The target is a DUF982 domain-containing protein from Hyphomicrobiales: MSSKVSGIFHRPVVVQPGRIDRDRVVVSAADAARVLAREWRGDSAKRQRAIAACLDVVSGRKPPRHARSAFIDAARDARILIE

The starting binder is a 94-residue miniprotein: SIARIVKAYAEALLEEAIKRGGGDERIRNLLKELREKGPLSEEELKEFLRKVKEEDEEILELMLEFAEENAKEFFREAIKKLIEMIREVLGEEN

The predicted pose of the binder on its target:
């Protein structure tokens, strides 16, 4: 394999997309992208930017922190971030 | 909790190992099962890792190699615990 890794985060991001008894602990851009695509309610500019950032990281174009920052921003905007 | 973070890293590392090692459908189904499970205790996660070893020990070995090569980039407490678990499971070979 000559490509970079899947964009694993050095610090987790915890979100609660809709289930009150279960948090999602997100440690990679690939998982963040799945959460944004499958567990997000509605859409926003911040959600779209986070999806794009996750794809940039998964493709190896950007470092993992790029996706982590965008994901946190989107999760905070959607009020699902567990701080 | 630390247990949830350890599980999340196990999911990420198994996914990467499958991409590198070319895991078959049985291993891909194990990853799917792990993602669908709720929180796991340390013993439950070790039992899952034993299943990975039984299906394809090379995949579990890749998980360890990747974890060790990237340990300083990961959340230290969680990745250290996961490395210890994988080493323990691999040592049970006898």

The site combines a loop near the target's N-terminus with a nearby strand and helix. Binder helix 1 lies against the target's I8, P12, V25 and V27, with salt bridges to D23 and R34. Binder helix 4 reaches the target's V5, and the loop after it meets I8, H10 and P12. All structures and binding effects here are computed rather than measured, and may be mistaken.

## Mutant 1: E57->K/K80->E

In simulations of the complex, E57->K/K80->E is predicted to bind more favorably than the starting design. These charge reversals, in helices 4 and 5, make no lasting contact with the target before or after. Elsewhere, binder R20 gains a hydrogen bond to the backbone of target K4, and binder N70 settles against target V5. Any benefit is probably indirect. Both mutations are kept.

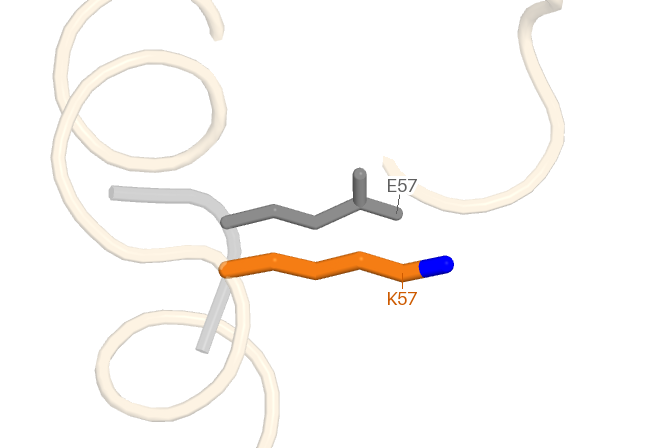
E57->K, with the old side chain gray and the new one orange; target residues, blue in these close-ups, are too distant to appear. In every panel, a dashed line is a polar contact in that particular model; the description keeps to bonds found in a majority of the models.

## Mutant 2: A12->G/K19->R

Under A12->G/K19->R, the interface is predicted to become much weaker. In helix 1, A12 rests against target I8, which glycine hardly reaches. K19 has no regular partner, and arginine only grazes target S6. Losing a methyl group and loosening the helix could explain the drop, though the mutations are not tested separately. Neither is kept.

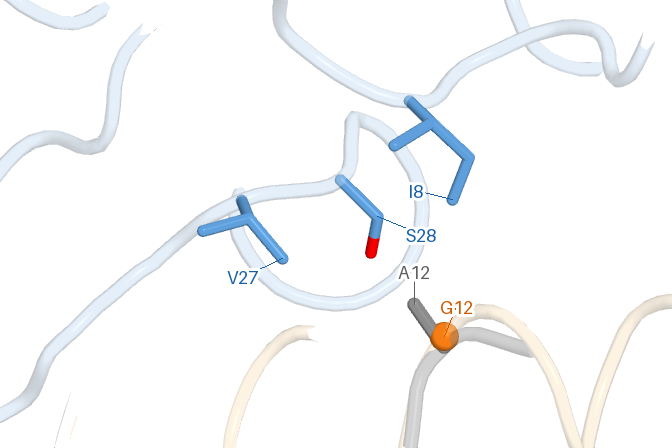
A12->G beside target I8, V27 and S28.

## Mutant 3: N70->L/F74->Y

N70->L/F74->Y is expected to bind about as well as the best design so far. Leucine in helix 4 extends N70's contact with target V5 to I8. In the following loop, tyrosine retains F74's contact with target I8, hydrogen-bonds to its backbone and reaches F9 and H10. Binder E16, however, loses target V5. The added contacts bring no net gain, and the mutant is set aside.

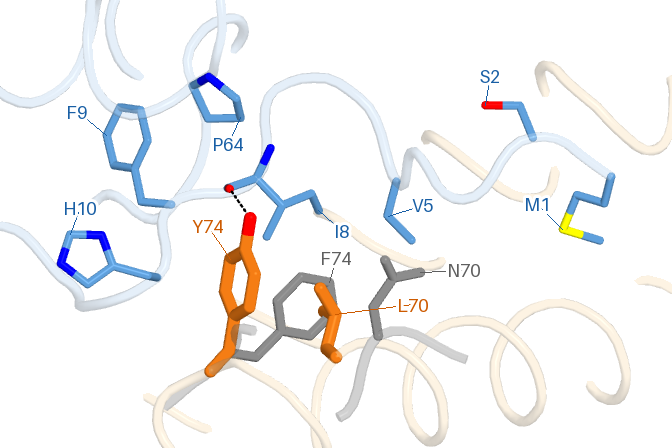
N70->L/F74->Y with target residues including V5, I8, F9 and H10.

## Mutant 4: E16->D/E73->A

E16->D/E73->A leaves a weaker predicted binder. E16 in helix 1 lies against target V5, whereas the shorter aspartate hydrogen-bonds to S6. Position 73 in helix 4 is marginal with either side chain. Binder L13 and F74 pick up contacts, but R20 loses the target's K4 backbone and N70 loses V5. The new bonds apparently cannot repay those losses, so both mutations are dropped.

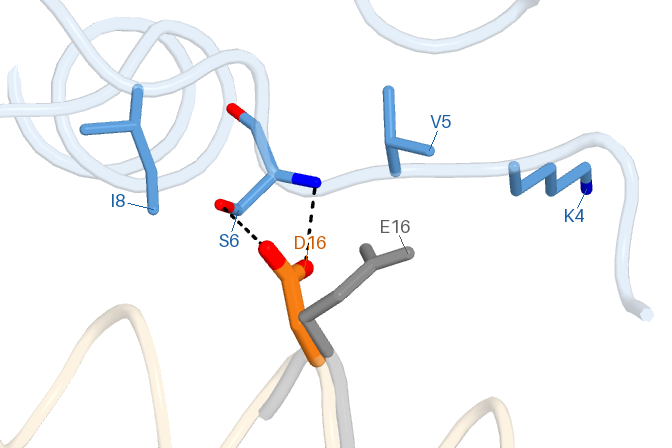
E16->D near target K4, V5, S6 and I8.

## Mutant 5: R4->F

Comparing R4->F with the best design so far, predicted binding strongly favors the existing design. R4 in helix 1 forms a salt bridge with target D23 while lying against V25. Phenylalanine could offer a nonpolar surface but cannot pair with a carboxylate, and the mutant has no reliably modelled placement. The charge pair probably helps locate the helix, and R4 stays.

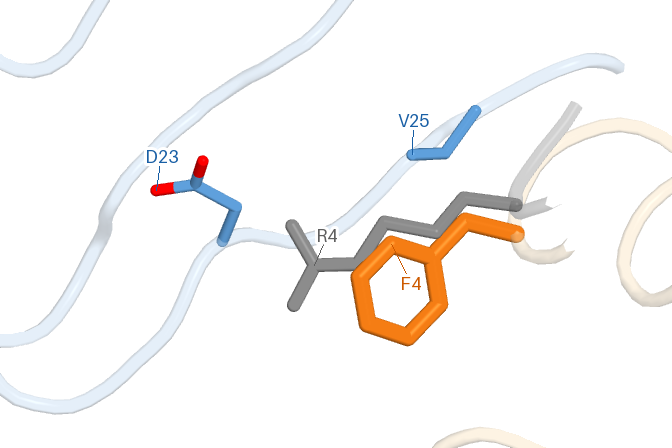
R4->F next to target D23 and V25.

## Mutant 6: F48->E/M85->L

It would seem that F48->E/M85->L raises predicted affinity. Neither position, in helices 3 and 5 respectively, holds a contact with the target in either form. Binder E65 and F66 do gain contact with target S3. A shift in how the helices sit together might be responsible, but neither mutation can be credited alone. Both are carried forward.

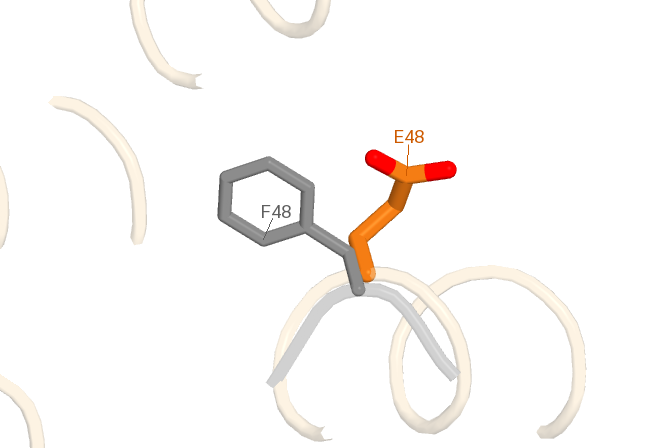
F48->E, with no target residue near enough to be drawn.

## Mutant 7: E69->S

In the modelled complex, E69->S binds more favorably than the best design so far. E69 in helix 4 presses against target S3, while serine only brushes it. Less contact does not by itself explain the gain, though a small side chain may leave room for the target's N-terminal segment to settle. S69 is kept.

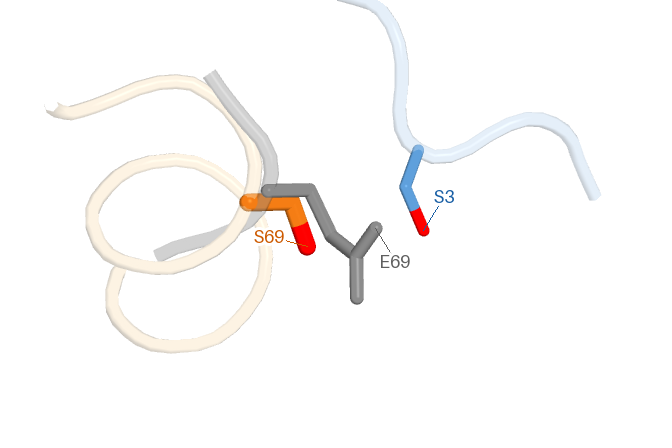
E69->S beside target S3.

## Mutant 8: E15->S/N70->W

With E15->S/N70->W, the computed interface becomes far weaker. E15 in helix 1 forms a salt bridge with target R34. N70 by now hydrogen-bonds to the target backbone at S3 and V5 and lies against K4 and V5. Serine gives up the charge, and tryptophan replaces a compact amide with a bulky ring. Either could account for the uncertain placement of this mutant, which is discarded.

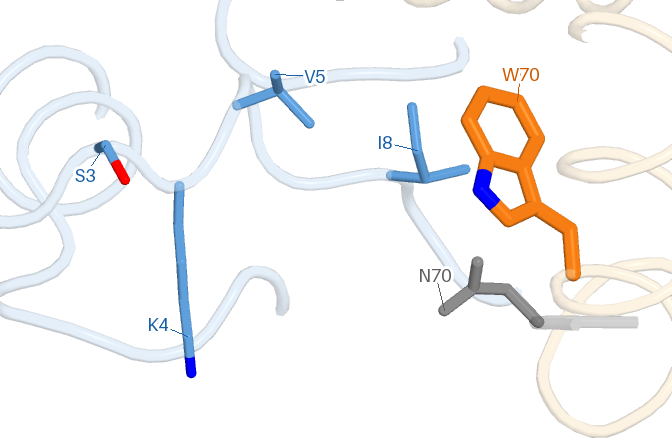
N70->W against target S3, K4, V5 and I8.

## Mutant 9: A8->G/F74->L

A8->G/F74->L is predicted to bind the target much worse. A8 in helix 1 fits against target V25 and V27, and loop residue F74 covers target I8. Both mutations remove nonpolar surface, plausibly loosening the fit on these patches. No dependable arrangement of the complex emerges, and both original residues remain.

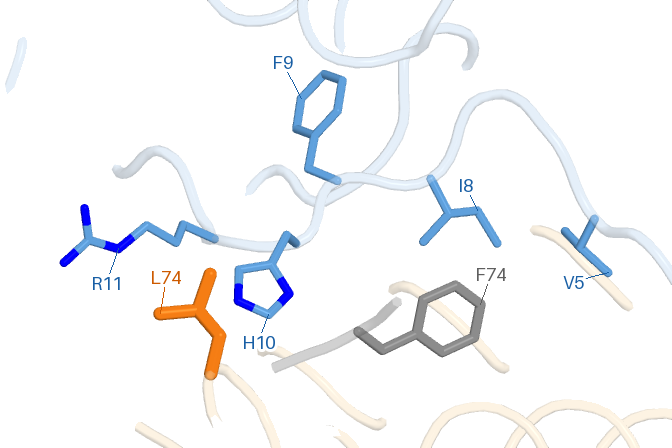
F74->L, overlaid on the earlier design's pose, with target V5, I8, F9, H10 and R11.

## Mutant 10: R35->G/E65->V

R35->G/E65->V makes for a far weaker binder in the calculations. R35 in helix 2 sits near target R34, so removing its charge might relieve repulsion. However, glycine can destabilize a helix, and valine cannot reproduce the hydrogen bond from E65 in helix 4 to target S3. The mutant cannot be placed with confidence, its two mutations cannot be disentangled, and neither is retained.

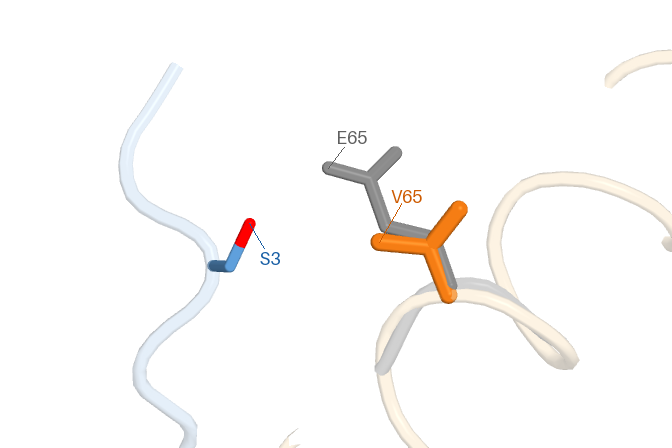
E65->V near target S3, superimposed on the earlier design's pose.

## Mutant 11: N70->L

Between N70->L and the best design so far, the existing design has a large advantage in predicted binding. Leucine touches target V5 and I8 but cannot make the amide's backbone hydrogen bonds. Binder F74 gains contacts, while A12 loses target I8, R20 loses its bond to S2, and E65 its bond to S3.

The same mutation is part of the tie in mutant 3, but there it comes with F74->Y and replaces an asparagine not yet making those bonds. Its cost seems to depend on context. N70 stays.

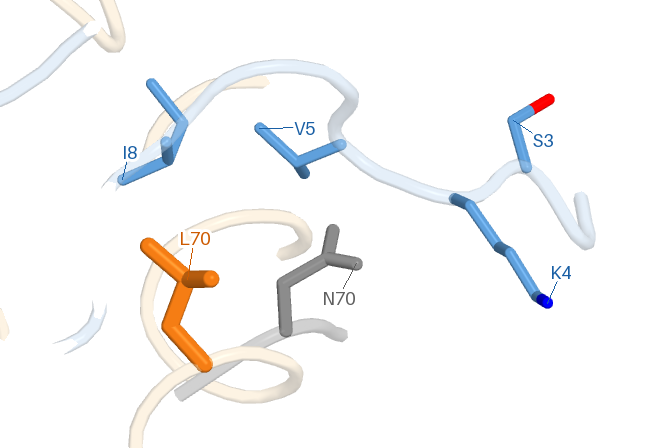
N70->L with target S3, K4, V5 and I8.

## Mutant 12: Y9->L

Y9->L appears to lower predicted affinity sharply. From helix 1, Y9 spans target I8 and V27 and hydrogen-bonds to the backbone of F9. Leucine holds on to V27 alone. Hydrophobicity is probably not enough here, since tyrosine supplies both a broad ring and a hydroxyl. Y9 is retained.

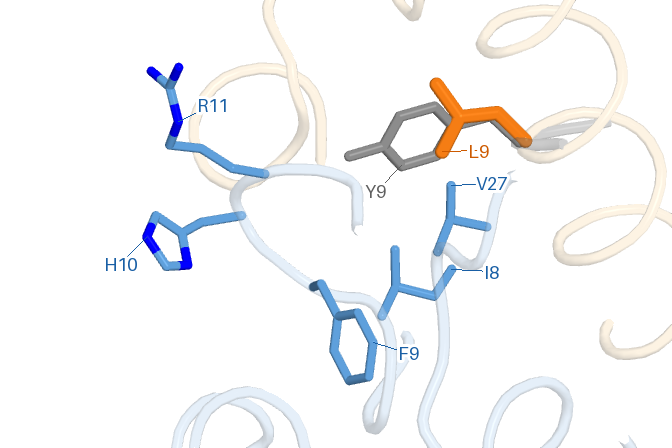
Y9->L among target I8, F9, H10, R11 and V27.

## Mutant 13: R20->E/S69->N

In simulations, R20->E/S69->N is predicted to bind less favorably than the best design so far. R20 in helix 1 lies against target M1 and hydrogen-bonds to the backbone of S2 and K4. Glutamate cannot donate such bonds and only skims M1. N69 loses serine's faint contact with target S3, while binder E65 and N70 lose their bonds to S3 and V5, respectively. The hold on the target's N-terminus seems to loosen, and the mutant is dropped.

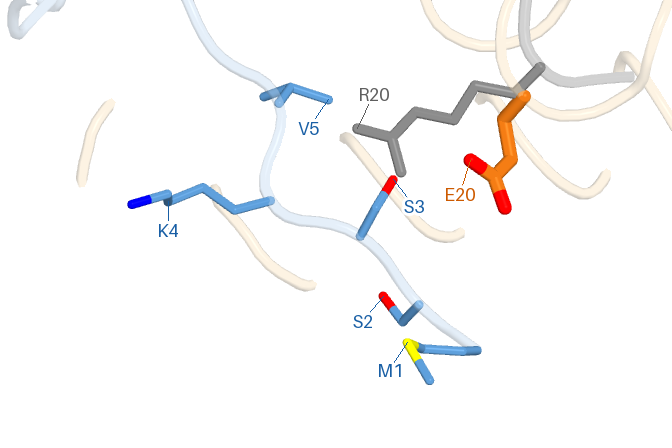
R20->E alongside target M1, S2, S3, K4 and V5.

## Mutant 14: K72->T

Under K72->T, the interface is expected to weaken greatly. K72 in helix 4 makes only glancing contact with target H10, yet the mutant has no trustworthy position on the target. The contacts do not explain this. Threonine's branched side chain is less suited to helices and might disturb the nearby binding loop. K72 stays.

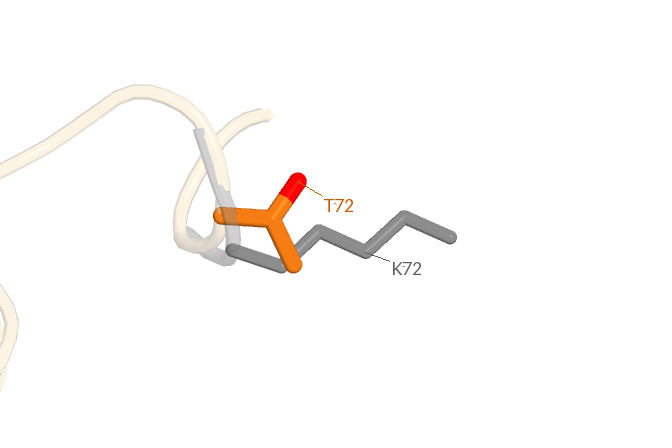
K72->T, with no target residue close enough to show.

## Mutant 15: E16->R

For E16->R, the prediction is much poorer binding. E16 in helix 1 lies against target V5, and with arginine the binder's placement becomes uncertain. A longer, positive side chain may sit badly near target K4 and binder R20. Aspartate also moves off V5 in mutant 4, so length may matter as well as charge. E16 is kept.

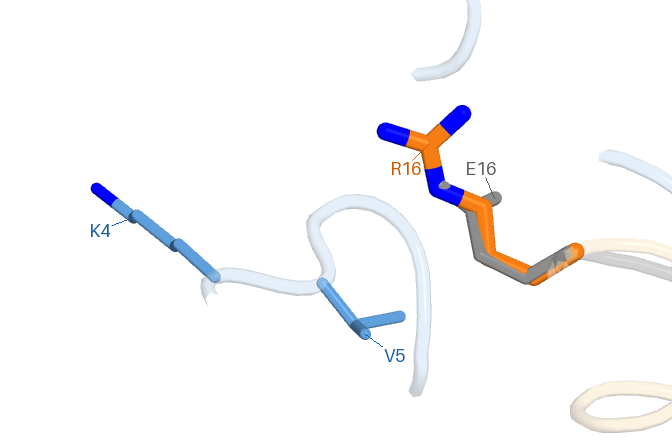
E16->R near target K4 and V5, laid over the earlier design's pose.

## Mutant 16: N70->V/F75->G

N70->V/F75->G leaves a much weaker predicted binder. Valine, like leucine, trades N70's backbone hydrogen bonds for nonpolar contact with target V5 and I8. Loop residue F75 rests on target P12 and pairs its backbone with H10, and glycine does neither. Binder L13 and F74 gain contacts, but A12, R20 and E65 lose the same ones as in mutant 11. Both mutations plausibly contribute, and both are discarded.

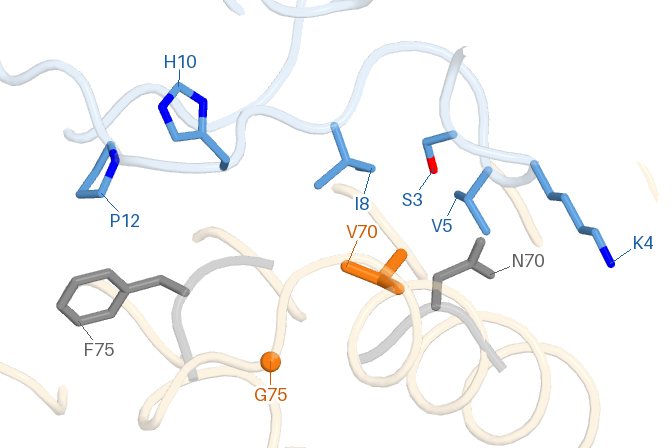
N70->V/F75->G with target S3, K4, V5, I8, H10 and P12.

## Mutant 17: R35->K/F75->L

Set against the best design so far, R35->K/F75->L falls far behind in computed binding, with no reliable placement. Lysine preserves the positive charge near target R34, while leucine removes the ring that covers target P12. Together with mutant 16, this suggests the ring helps position the loop's backbone against H10, although F75 is never changed alone. Neither mutation is kept.

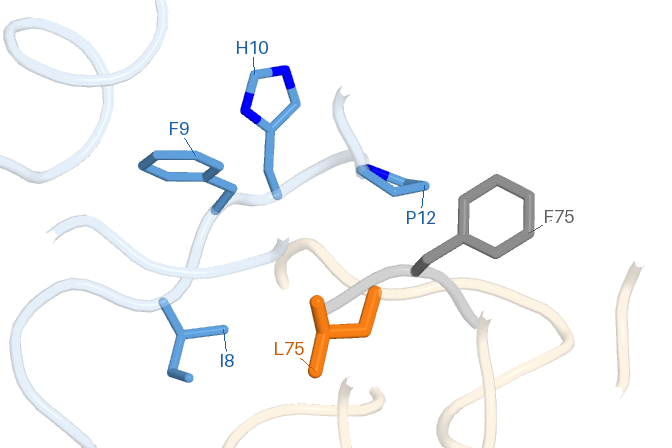
F75->L beside target I8, F9, H10 and P12.

## Mutant 18: A12->D/R35->D

It would seem that A12->D/R35->D greatly reduces predicted affinity. D35 could in principle attract target R34, but D12 puts a charge where alanine meets the nonpolar target I8. Burying that charge may outweigh any benefit, though no dependable model of the complex is available to confirm it. The mutant is set aside.

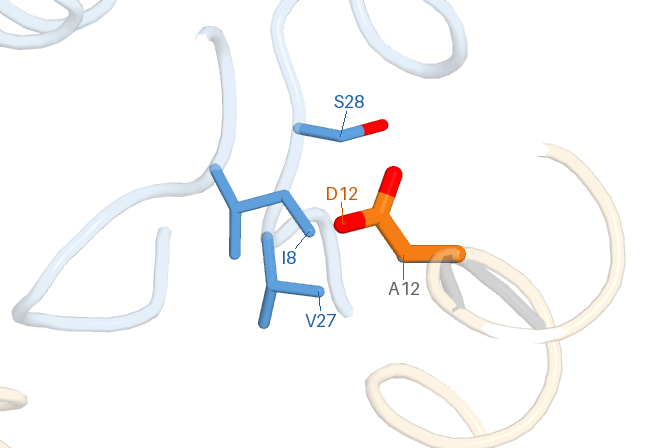
A12->D near target I8, V27 and S28, overlaid on the earlier design's pose.

## What this target wants from a binder

The overall best design is mutant 7, carrying F48->E/E57->K/E69->S/K80->E/M85->L: SIARIVKAYAEALLEEAIKRGGGDERIRNLLKELREKGPLSEEELKEELRKVKEEDKEILELMLEFAESNAKEFFREAIEKLIELIREVLGEEN

It has a confidently modelled interface and is predicted to bind far better than the start, although only position 69 among those changed is near enough to brush the target.

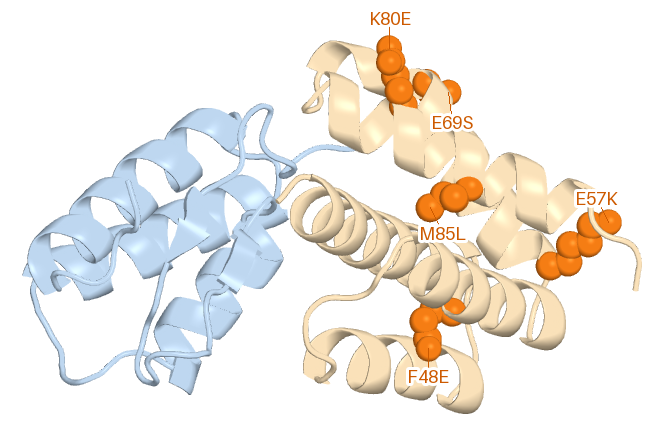
The final complex, with the target pale blue, the binder pale orange and the side chains that differ from the start as orange spheres.

The predictions favor covering the target's I8, P12, V25 and V27 with small alanines at binder positions 8 and 12 and aromatic rings at 9, 74 and 75. Around this patch, binder R4 pairs with target D23, and binder E15 with target R34. The target's N-terminal segment appears to want hydrogen-bonding partners in binder R20, E65 and N70, with E16 against its V5 and a small serine at binder position 69. Support is clearest for R4, Y9, E16, S69 and N70, each tested by a single mutation.

The predictions argue against replacing hydrogen-bonding side chains with purely nonpolar ones, shrinking the aromatic residues, putting glycine or charge into the alanine contacts, and placing threonine at 72. They also give no support to changing binder R35, despite its like-charged neighbor, though every such change comes with a second mutation.